User: The target is the bacterial molybdopterin synthase sulfur carrier subunit.

Target sequence: MKINLIFYAVLQETISEDPLLLEVKKDCTAEQVLELLAEKFPQAAPILKSTRLANEDEYVGKQTLLIEGAEYCLIPPVSGG

Starting antibody Fv, numbered sequentially along each chain: VH: DVQLQESGPGLVKPSQSLSLTCTVTGYSVNKVYRGNWIRQFPGNKLEWMGYIFPGDYVSYNPSLKSRISITRDTSKNQFFLQLNSVTTEDTATYYCAILKKSTAYWGQGTLVTVSA VL: DIVLTQSPTIMSVSPGEKVTLTCSASSSISSNYLYWYQQKPGSSPKVWIYSASNLASGVPARFSGSGSGTSYSLTISSMEAEDAASYFCLQHRGYSDTFGGGTKLELK

Predicted complex (target, then binder):
Amino acid sequence: MKINLIFYAVLQETISEDPLLLEVKKDCTAEQVLELLAEKFPQAAPILKSTRLANEDEYVGKQTLLIEGAEYCLIPPVSGG
Amino acid sequence: DVQLQESGPGLVKPSQSLSLTCTVTGYSVNKVYRGNWIRQFPGNKLEWMGYIFPGDYVSYNPSLKSRISITRDTSKNQFFLQLNSVTTEDTATYYCAILKKSTAYWGQGTLVTVSA
Amino acid sequence: DIVLTQSPTIMSVSPGEKVTLTCSASSSISSNYLYWYQQKPGSSPKVWIYSASNLASGVPARFSGSGSGTSYSLTISSMEAEDAASYFCLQHRGYSDTFGGGTKLELK
Repeated sequence: MKINLIFYAVLQETISEDPLLLEVKKDCTAEQVLELLAEKFPQAAPILKSTRLANEDEYVGKQTLLIEGAEYCLIPPVSGG
Repeated sequence: DVQLQESGPGLVKPSQSLSLTCTVTGYSVNKVYRGNWIRQFPGNKLEWMGYIFPGDYVSYNPSLKSRISITRDTSKNQFFLQLNSVTTEDTATYYCAILKKSTAYWGQGTLVTVSA
Repeated sequence: DIVLTQSPTIMSVSPGEKVTLTCSASSSISSNYLYWYQQKPGSSPKVWIYSASNLASGVPARFSGSGSGTSYSLTISSMEAEDAASYFCLQHRGYSDTFGGGTKLELK
């Protein structure tokens, strides 16, 4: 299945400044996508350990199954707030 | 019960900066996934200006990105718009909004007139 | 940049007539992120249809949405007086959102 990934901050520098279309297995979780990205982009692996996926409305849980054709933002750790 | 309210000057002179505040009640601003600014011109055309979300990351309309700044203050439950170097073409009703998939929360809008 | 084109800009319709409003995208967009907003004078816009075809809460069943790729529509099976409003399509893609120019729907 295919999903679209949107990167911010250091992830734009270490993965992509542009949206990335990624093919993943069916029944793929948010955690599994983060693991796949850490393998494909080793420079991003440290920050990805603390990165969260979010959909249009909210953060996605680590075990949540991702949806075909959906867009997910990768949000590195926040400071403050 | 979520409410948004815009506040700021209704009149701004050309070449100055437009500054607006969105005050949010019934919803925590640090839980606001996307705090948006949207404006509506005379003649009813809507323009998405930008949003701010967790980590203070922003995304701006490319046509505005040289002039726009969106920030927030989670302690006051507010987020802000600054638009620099305004002209009469920036005269519009400005809305703050939280846009979710099946619902949206909009302020009432505030008219800002750019005039000498 | 994606441009959303809505035509016509103004449409006048008699009570009971079928209405079809169109939204055309300059390149293919996901129907999951295509929205319709309704706005009445003096009020802020409201989500009317989300994900191209799903009615927002409280929207009358005479409304429907359809489309994919570059072509989307909002249909009213039978025009009612309260349906007179401006309708805007919106799309979300990547780092930005885009509104269509709007169609003002008037009762004849």

Advisor: All structures and binding outcomes here are computer predictions, not laboratory measurements.

User: The first round is VL Y95R. VL Tyr95 lies against target Ile6, Tyr8 and Pro19, and hydrogen-bonds to Gln12 and the Phe7 backbone. Is this an upgrade for binding?

Advisor: No, it's a predicted downgrade, so the starting design remains the incumbent. Arginine adds a bond to the target's Glu17 backbone but gives up Pro19 and Gln12. A flexible, charged chain probably suits this largely nonpolar patch less well than a ring.

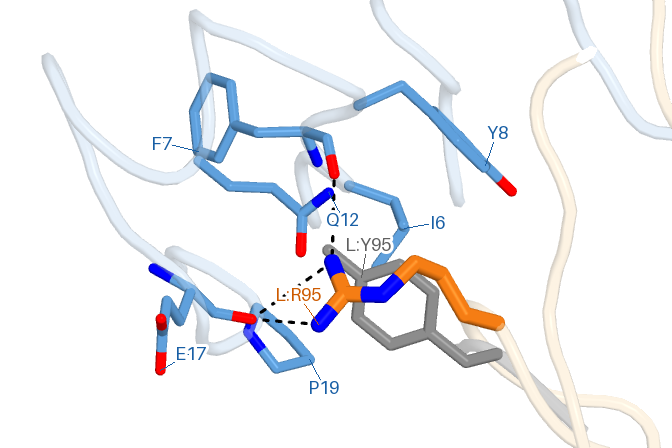
VL Y95R beside target Ile6, Phe7, Tyr8, Gln12, Glu17 and Pro19, with the old side chain gray, the new one orange and the target blue. In every panel, a dashed line is a polar contact in that particular model; a bond that most other predictions lack is treated as absent in the text.

User: VH Phe53 rests on target Tyr8 and Ile75. What affinity change is expected for VH F53Y?

Advisor: An increase is expected, and this becomes the incumbent. Tyrosine keeps those contacts and also reaches target Cys73. The added hydroxyl likely extends the fit without sacrificing the ring.

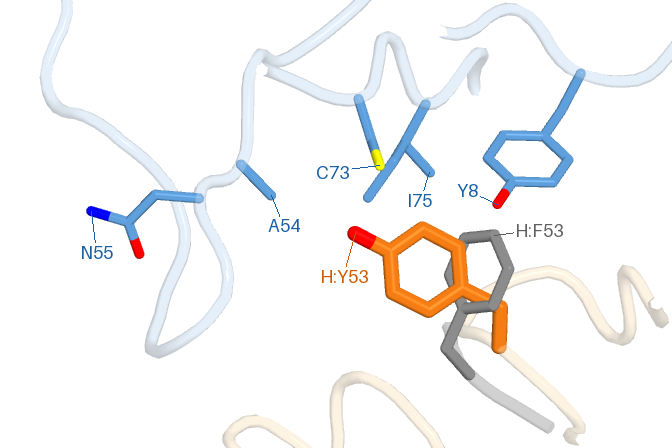
VH F53Y near target Tyr8, Cys73 and Ile75.

User: Next is VH Y33H/G55H with VL Y95H. VH Tyr33 has no stable contact, VH Gly55 grazes target Val78, and VL Tyr95 sits as before. Which direction does binding move?

Advisor: Downward, in the prediction. VH His33 stays unengaged, VH His55 settles against target Val78, and VL His95 loses target Pro19 and Gln12. The missing Gln12 bond may matter, but the changes cannot be judged separately.

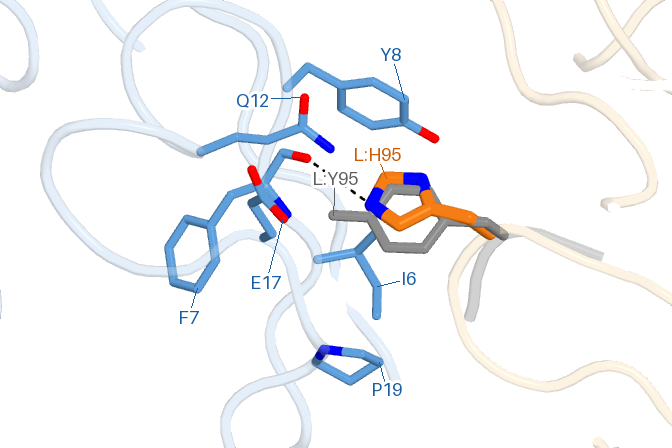
VL Y95H with target Ile6, Phe7, Tyr8, Gln12 and Pro19.

User: Now VL Y95H is paired with VH K101T. VH Lys101 touches target Glu56, and its backbone bonds to Asp57. True or false: this variant binds less tightly than the incumbent.

Advisor: False; it is predicted to bind more tightly, and both changes carry forward. VH Thr101 bonds to target Glu56 through backbone and side chain, while VL His95 keeps the Gln12 bond this time. VH Val32 gains a backbone bond to target Asp57, and VH Arg34 bonds to Tyr8, though VH Lys100 loses Asp57. A short polar residue may seat this acidic loop better, but neither change is tested alone.

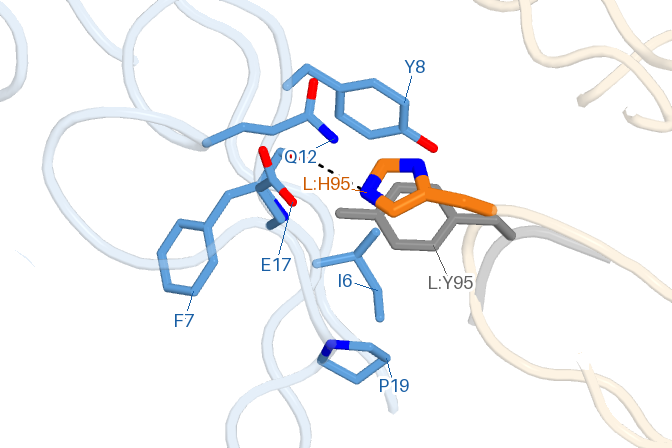
VL Y95H among target Ile6, Phe7, Tyr8 and Gln12.

User: Take VH R34L with VL R93H/H95W. VH Arg34 bonds to target Tyr8 and forms a salt bridge with Glu71. VL Arg93 brushes target Asp18 and Pro19, and VL His95 contacts Ile6, Phe7, Tyr8 and Gln12. Is this an upgrade?

Advisor: No, it's a large predicted downgrade, with no reliable bound structure to inspect. Leucine cannot make arginine's polar interactions, and tryptophan may crowd its site, but the cause is unresolved.

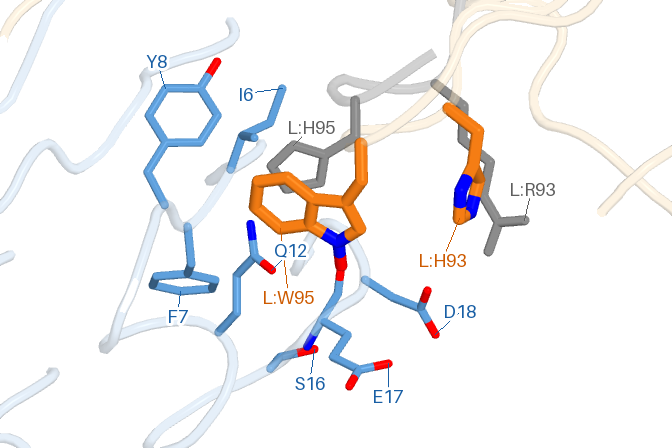
VL R93H/H95W near target Ile6, Phe7, Tyr8, Gln12 and Asp18.

User: VH Tyr51 both leans on target Tyr8 and hydrogen-bonds to it. What is the expected affinity change for VH Y51G?

Advisor: A large predicted decrease. Glycine makes no lasting contact, VH Arg34 loses target Tyr8, and VH Tyr53 leaves Cys73 and Ile75, despite new contacts elsewhere. The tyrosine probably helps organize the whole cluster around target Tyr8.

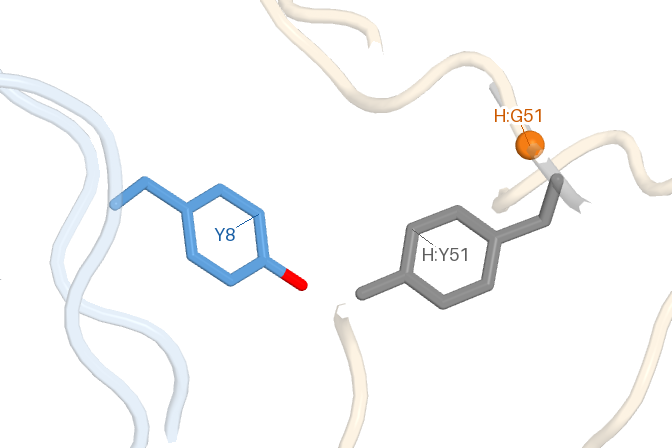
VH Y51G beside target Tyr8.

User: VH V32P/Y51I replaces that same tyrosine, along with Val32, which lies along target Asp57, Glu58 and Tyr59 and bonds backbone to backbone with Asp57. Which way does binding go?

Advisor: Sharply downward, as modelled. VH Pro32 keeps the packing but lacks the amide hydrogen for a backbone bond. VH Ile51 fails to engage, and VH Arg34 again loses target Tyr8. Either change could be responsible.

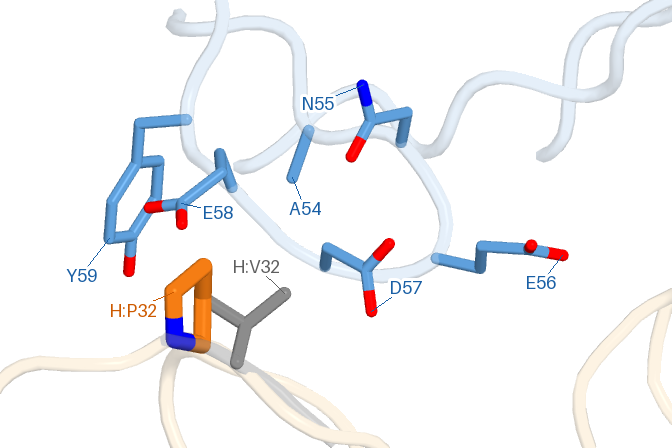
VH V32P along target Asp57, Glu58 and Tyr59.

User: Consider VH Y57M with VL R93S. VH Tyr57 covers target Tyr8, Ala9 and Pro76 and bonds to the Pro76 backbone; VL Arg93 skims Asp18 and Pro19. True or false: this binds less tightly than the incumbent.

Advisor: True, predicted binding is much weaker. VH Met57 touches target Tyr8, Ala9 and Ile75 but loses Pro76, and VL Ser93 only grazes Glu71. VH Arg34 loses its target partners, and the Asp57 bonds rearrange. The missing tyrosine hydroxyl is a plausible cause, though not isolated.

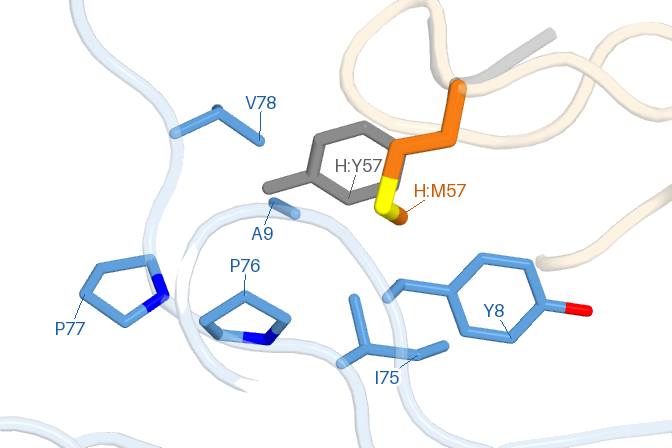
VH Y57M by target Tyr8, Ala9, Ile75 and Pro76.

User: What about VH V32I/G55H with VL R93H? VH Val32 holds the target's Asp57 to Tyr59 stretch, while VH Gly55 just reaches Val78 and VL Arg93 just reaches Asp18 and Pro19. Is it an upgrade?

Advisor: Yes, it's a predicted upgrade and the new incumbent. VH Ile32 preserves the backbone bond to target Asp57 and rests on Glu58 and Tyr59. VH His55 lies against target Ile75 and Val78, and VL His93 against Pro19. VH Lys31 picks up target Asp57, while VH Arg34 loses its salt bridge. Turning glancing contacts into firm packing probably helps, but this round cannot divide the credit.

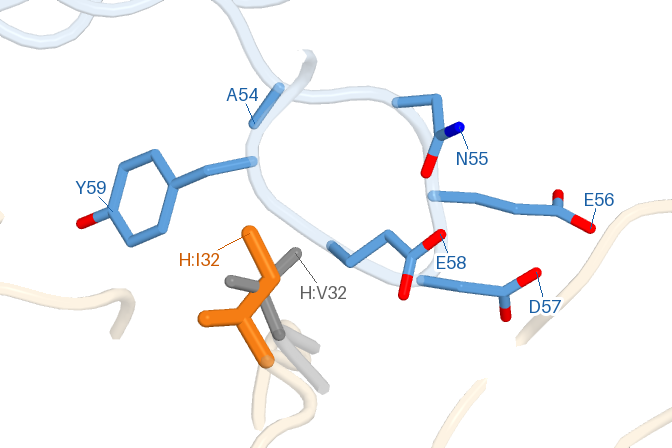
VH V32I alongside target Asp57, Glu58 and Tyr59.

User: VH Arg34 still bonds to target Tyr8, and VL Tyr33 sits against Asn4 and Glu71. How is affinity expected to change with VH R34P and VL Y33L?

Advisor: It is expected to fall steeply, and no convincing complex emerges. Proline removes a hydrogen-bond donor and may distort the backbone, while leucine may suit those polar neighbors poorly. Their effects cannot be separated.

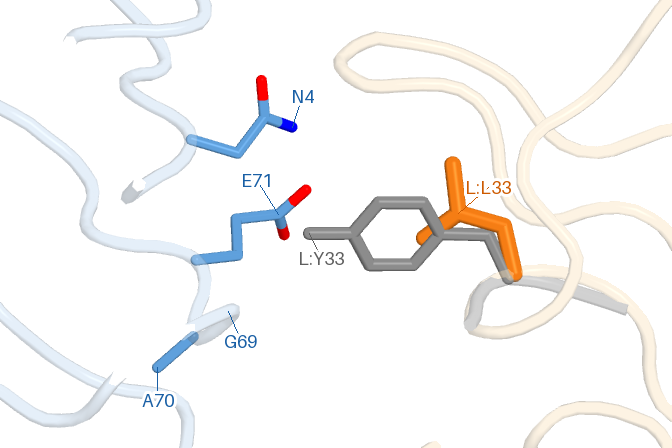
VL Y33L, overlaid on the earlier design's pose, near target Asn4 and Glu71.

User: VL His93 rests on target Pro19. Which direction does binding move with VL H93Y?

Advisor: Nowhere; predicted binding stays about flat, and histidine is retained. Tyrosine meets the same target proline, so either ring seems sufficient.

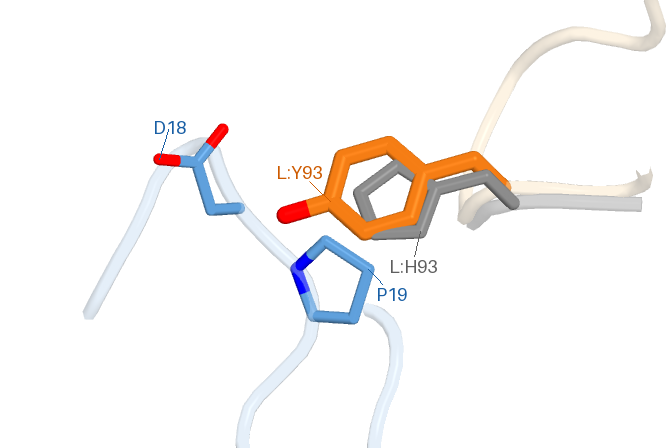
VL H93Y next to target Asp18 and Pro19.

User: Next comes VH Y53R with VL G94L. VH Tyr53 spans target Tyr8, Cys73 and Ile75, and VL Gly94 lightly touches Ile6, Pro19 and Glu71. True or false: binding is weaker than the incumbent's.

Advisor: True, and by a wide predicted margin, with no trustworthy docked arrangement. Arginine would put charge on a nonpolar patch, and leucine may not fit where glycine does. Either could explain it.

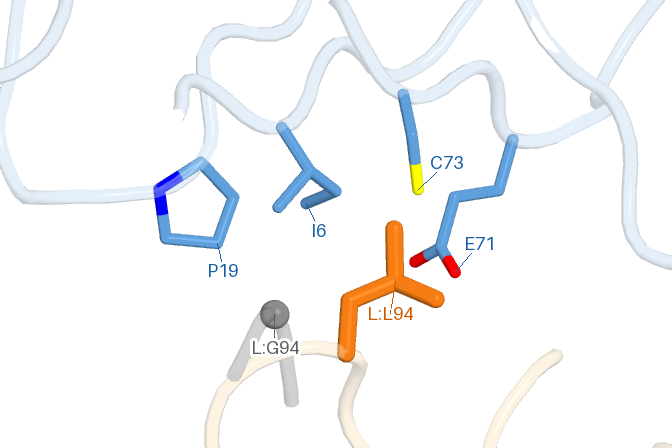
VL G94L, superimposed on the earlier design's pose, with target Ile6, Pro19, Glu71 and Cys73.

User: VH R34M/Y51P/Y57W replaces Arg34 and Tyr51, which bond to target Tyr8, and Tyr57, which contacts target Tyr8, Ala9, Ile75 and Pro76. Does it improve on the incumbent?

Advisor: No, it's a severe predicted downgrade, and the binder cannot be placed with confidence. Disturbing so much of the target Tyr8 site at once probably dismantles it.

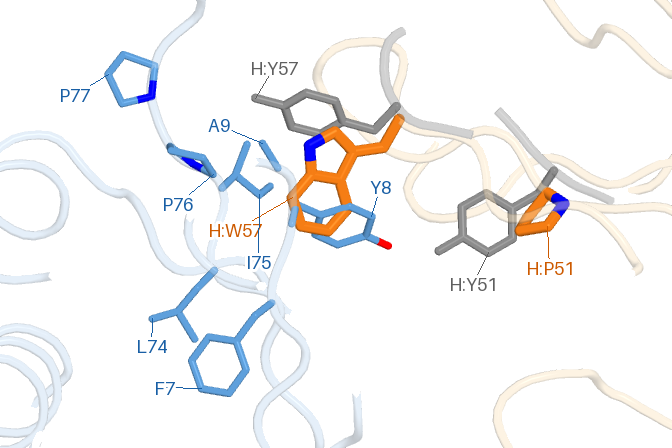
VH Y51P/Y57W, set on the earlier design's pose, around target Tyr8, Ala9, Ile75 and Pro76.

User: VH His55 lies against target Ile75 and Val78. What affinity change is expected for VH H55G?

Advisor: A large decrease is expected. Glycine scarcely reaches target Val78, and VH Lys31, Ile32 and Lys100 lose contacts with target Glu56 or Asp57. This reversal isolates the histidine, suggesting that its packing steadies the wider interface, although it was not enough in the earlier combination with VH Y33H and VL Y95H.

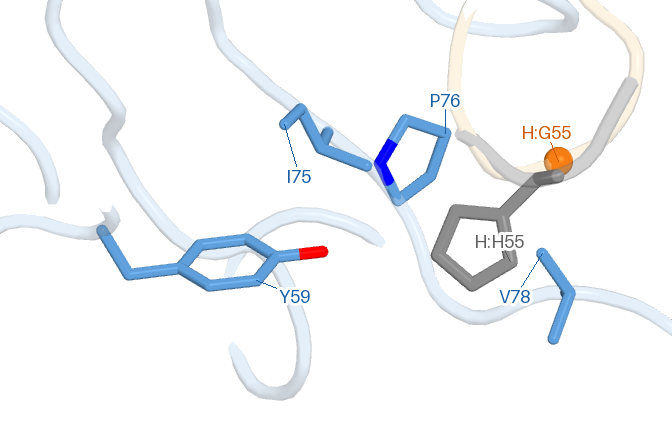
VH H55G near target Ile75 and Val78.

User: VH R34E replaces the arginine bonded to target Tyr8. Which way does binding move?

Advisor: Far downward, by prediction. Glutamate still bonds to target Tyr8, but the binder shifts: VH Tyr51 loses its Tyr8 bond, VH Lys31 leaves Asp57 and VL Tyr33 leaves Glu71. Repulsion from nearby target Glu71 is a likely reason.

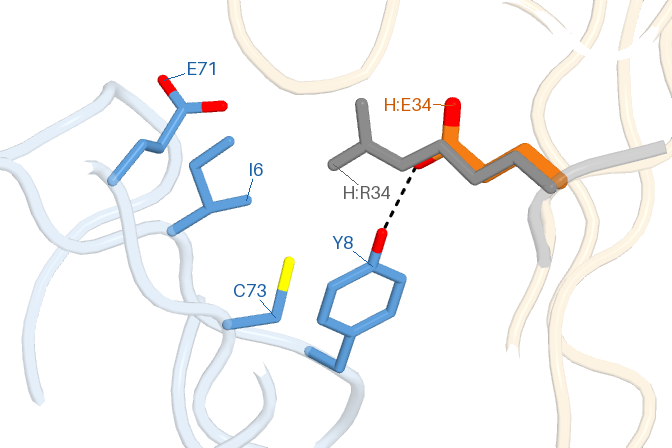
VH R34E with target Ile6, Tyr8, Glu71 and Cys73.

User: Which design is best overall?

Advisor: The one carrying VH V32I/F53Y/G55H/K101T and VL R93H/Y95H. It is predicted to bind far better than the start, with a confidently modelled interface.

Final sequence: VH: DVQLQESGPGLVKPSQSLSLTCTVTGYSVNKIYRGNWIRQFPGNKLEWMGYIYPHDYVSYNPSLKSRISITRDTSKNQFFLQLNSVTTEDTATYYCAILKTSTAYWGQGTLVTVSA VL: DIVLTQSPTIMSVSPGEKVTLTCSASSSISSNYLYWYQQKPGSSPKVWIYSASNLASGVPARFSGSGSGTSYSLTISSMEAEDAASYFCLQHHGHSDTFGGGTKLELK

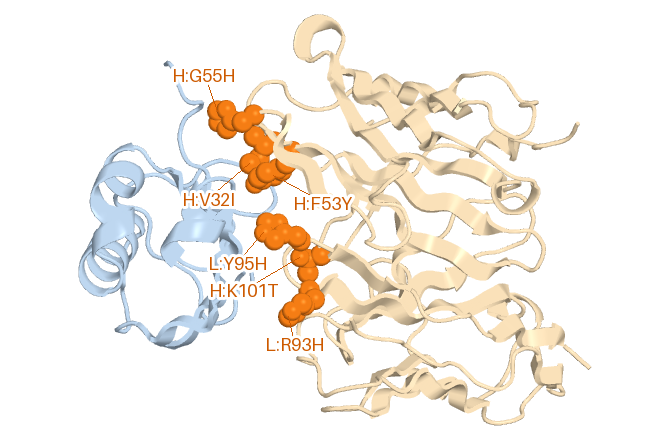
The final complex, with the target pale blue, the binder pale orange and the side chains that differ from the start as orange spheres.

User: What does this target want from a binder?

Advisor: The predictions favor surrounding target Tyr8 with VH Arg34 and tyrosines at VH 51, 53 and 57, combining hydrogen bonds with ring packing. VH His55 extends that coverage over target Ile75 and Val78.

Along the target's acidic Glu56 to Tyr59 loop, they favor a branched nonpolar residue with a free backbone amide at VH 32, threonine at VH 101, and lysines at VH 31 and 100, though support comes from contacts and combined changes. VL 95 appears to suit a polar ring that reaches target Gln12, VL 93 accepts histidine or tyrosine against Pro19, and VL Tyr33 and His92 meet Glu71.

They argue against negative charge at VH 34, glycine at VH 51 or 55, and arginine at VL 95. Proline at VH 32, 34 or 51, replacing VH Tyr57 or VL Tyr33, arginine at VH 53 and bulk at VL 94 also look risky, but appear only in combinations.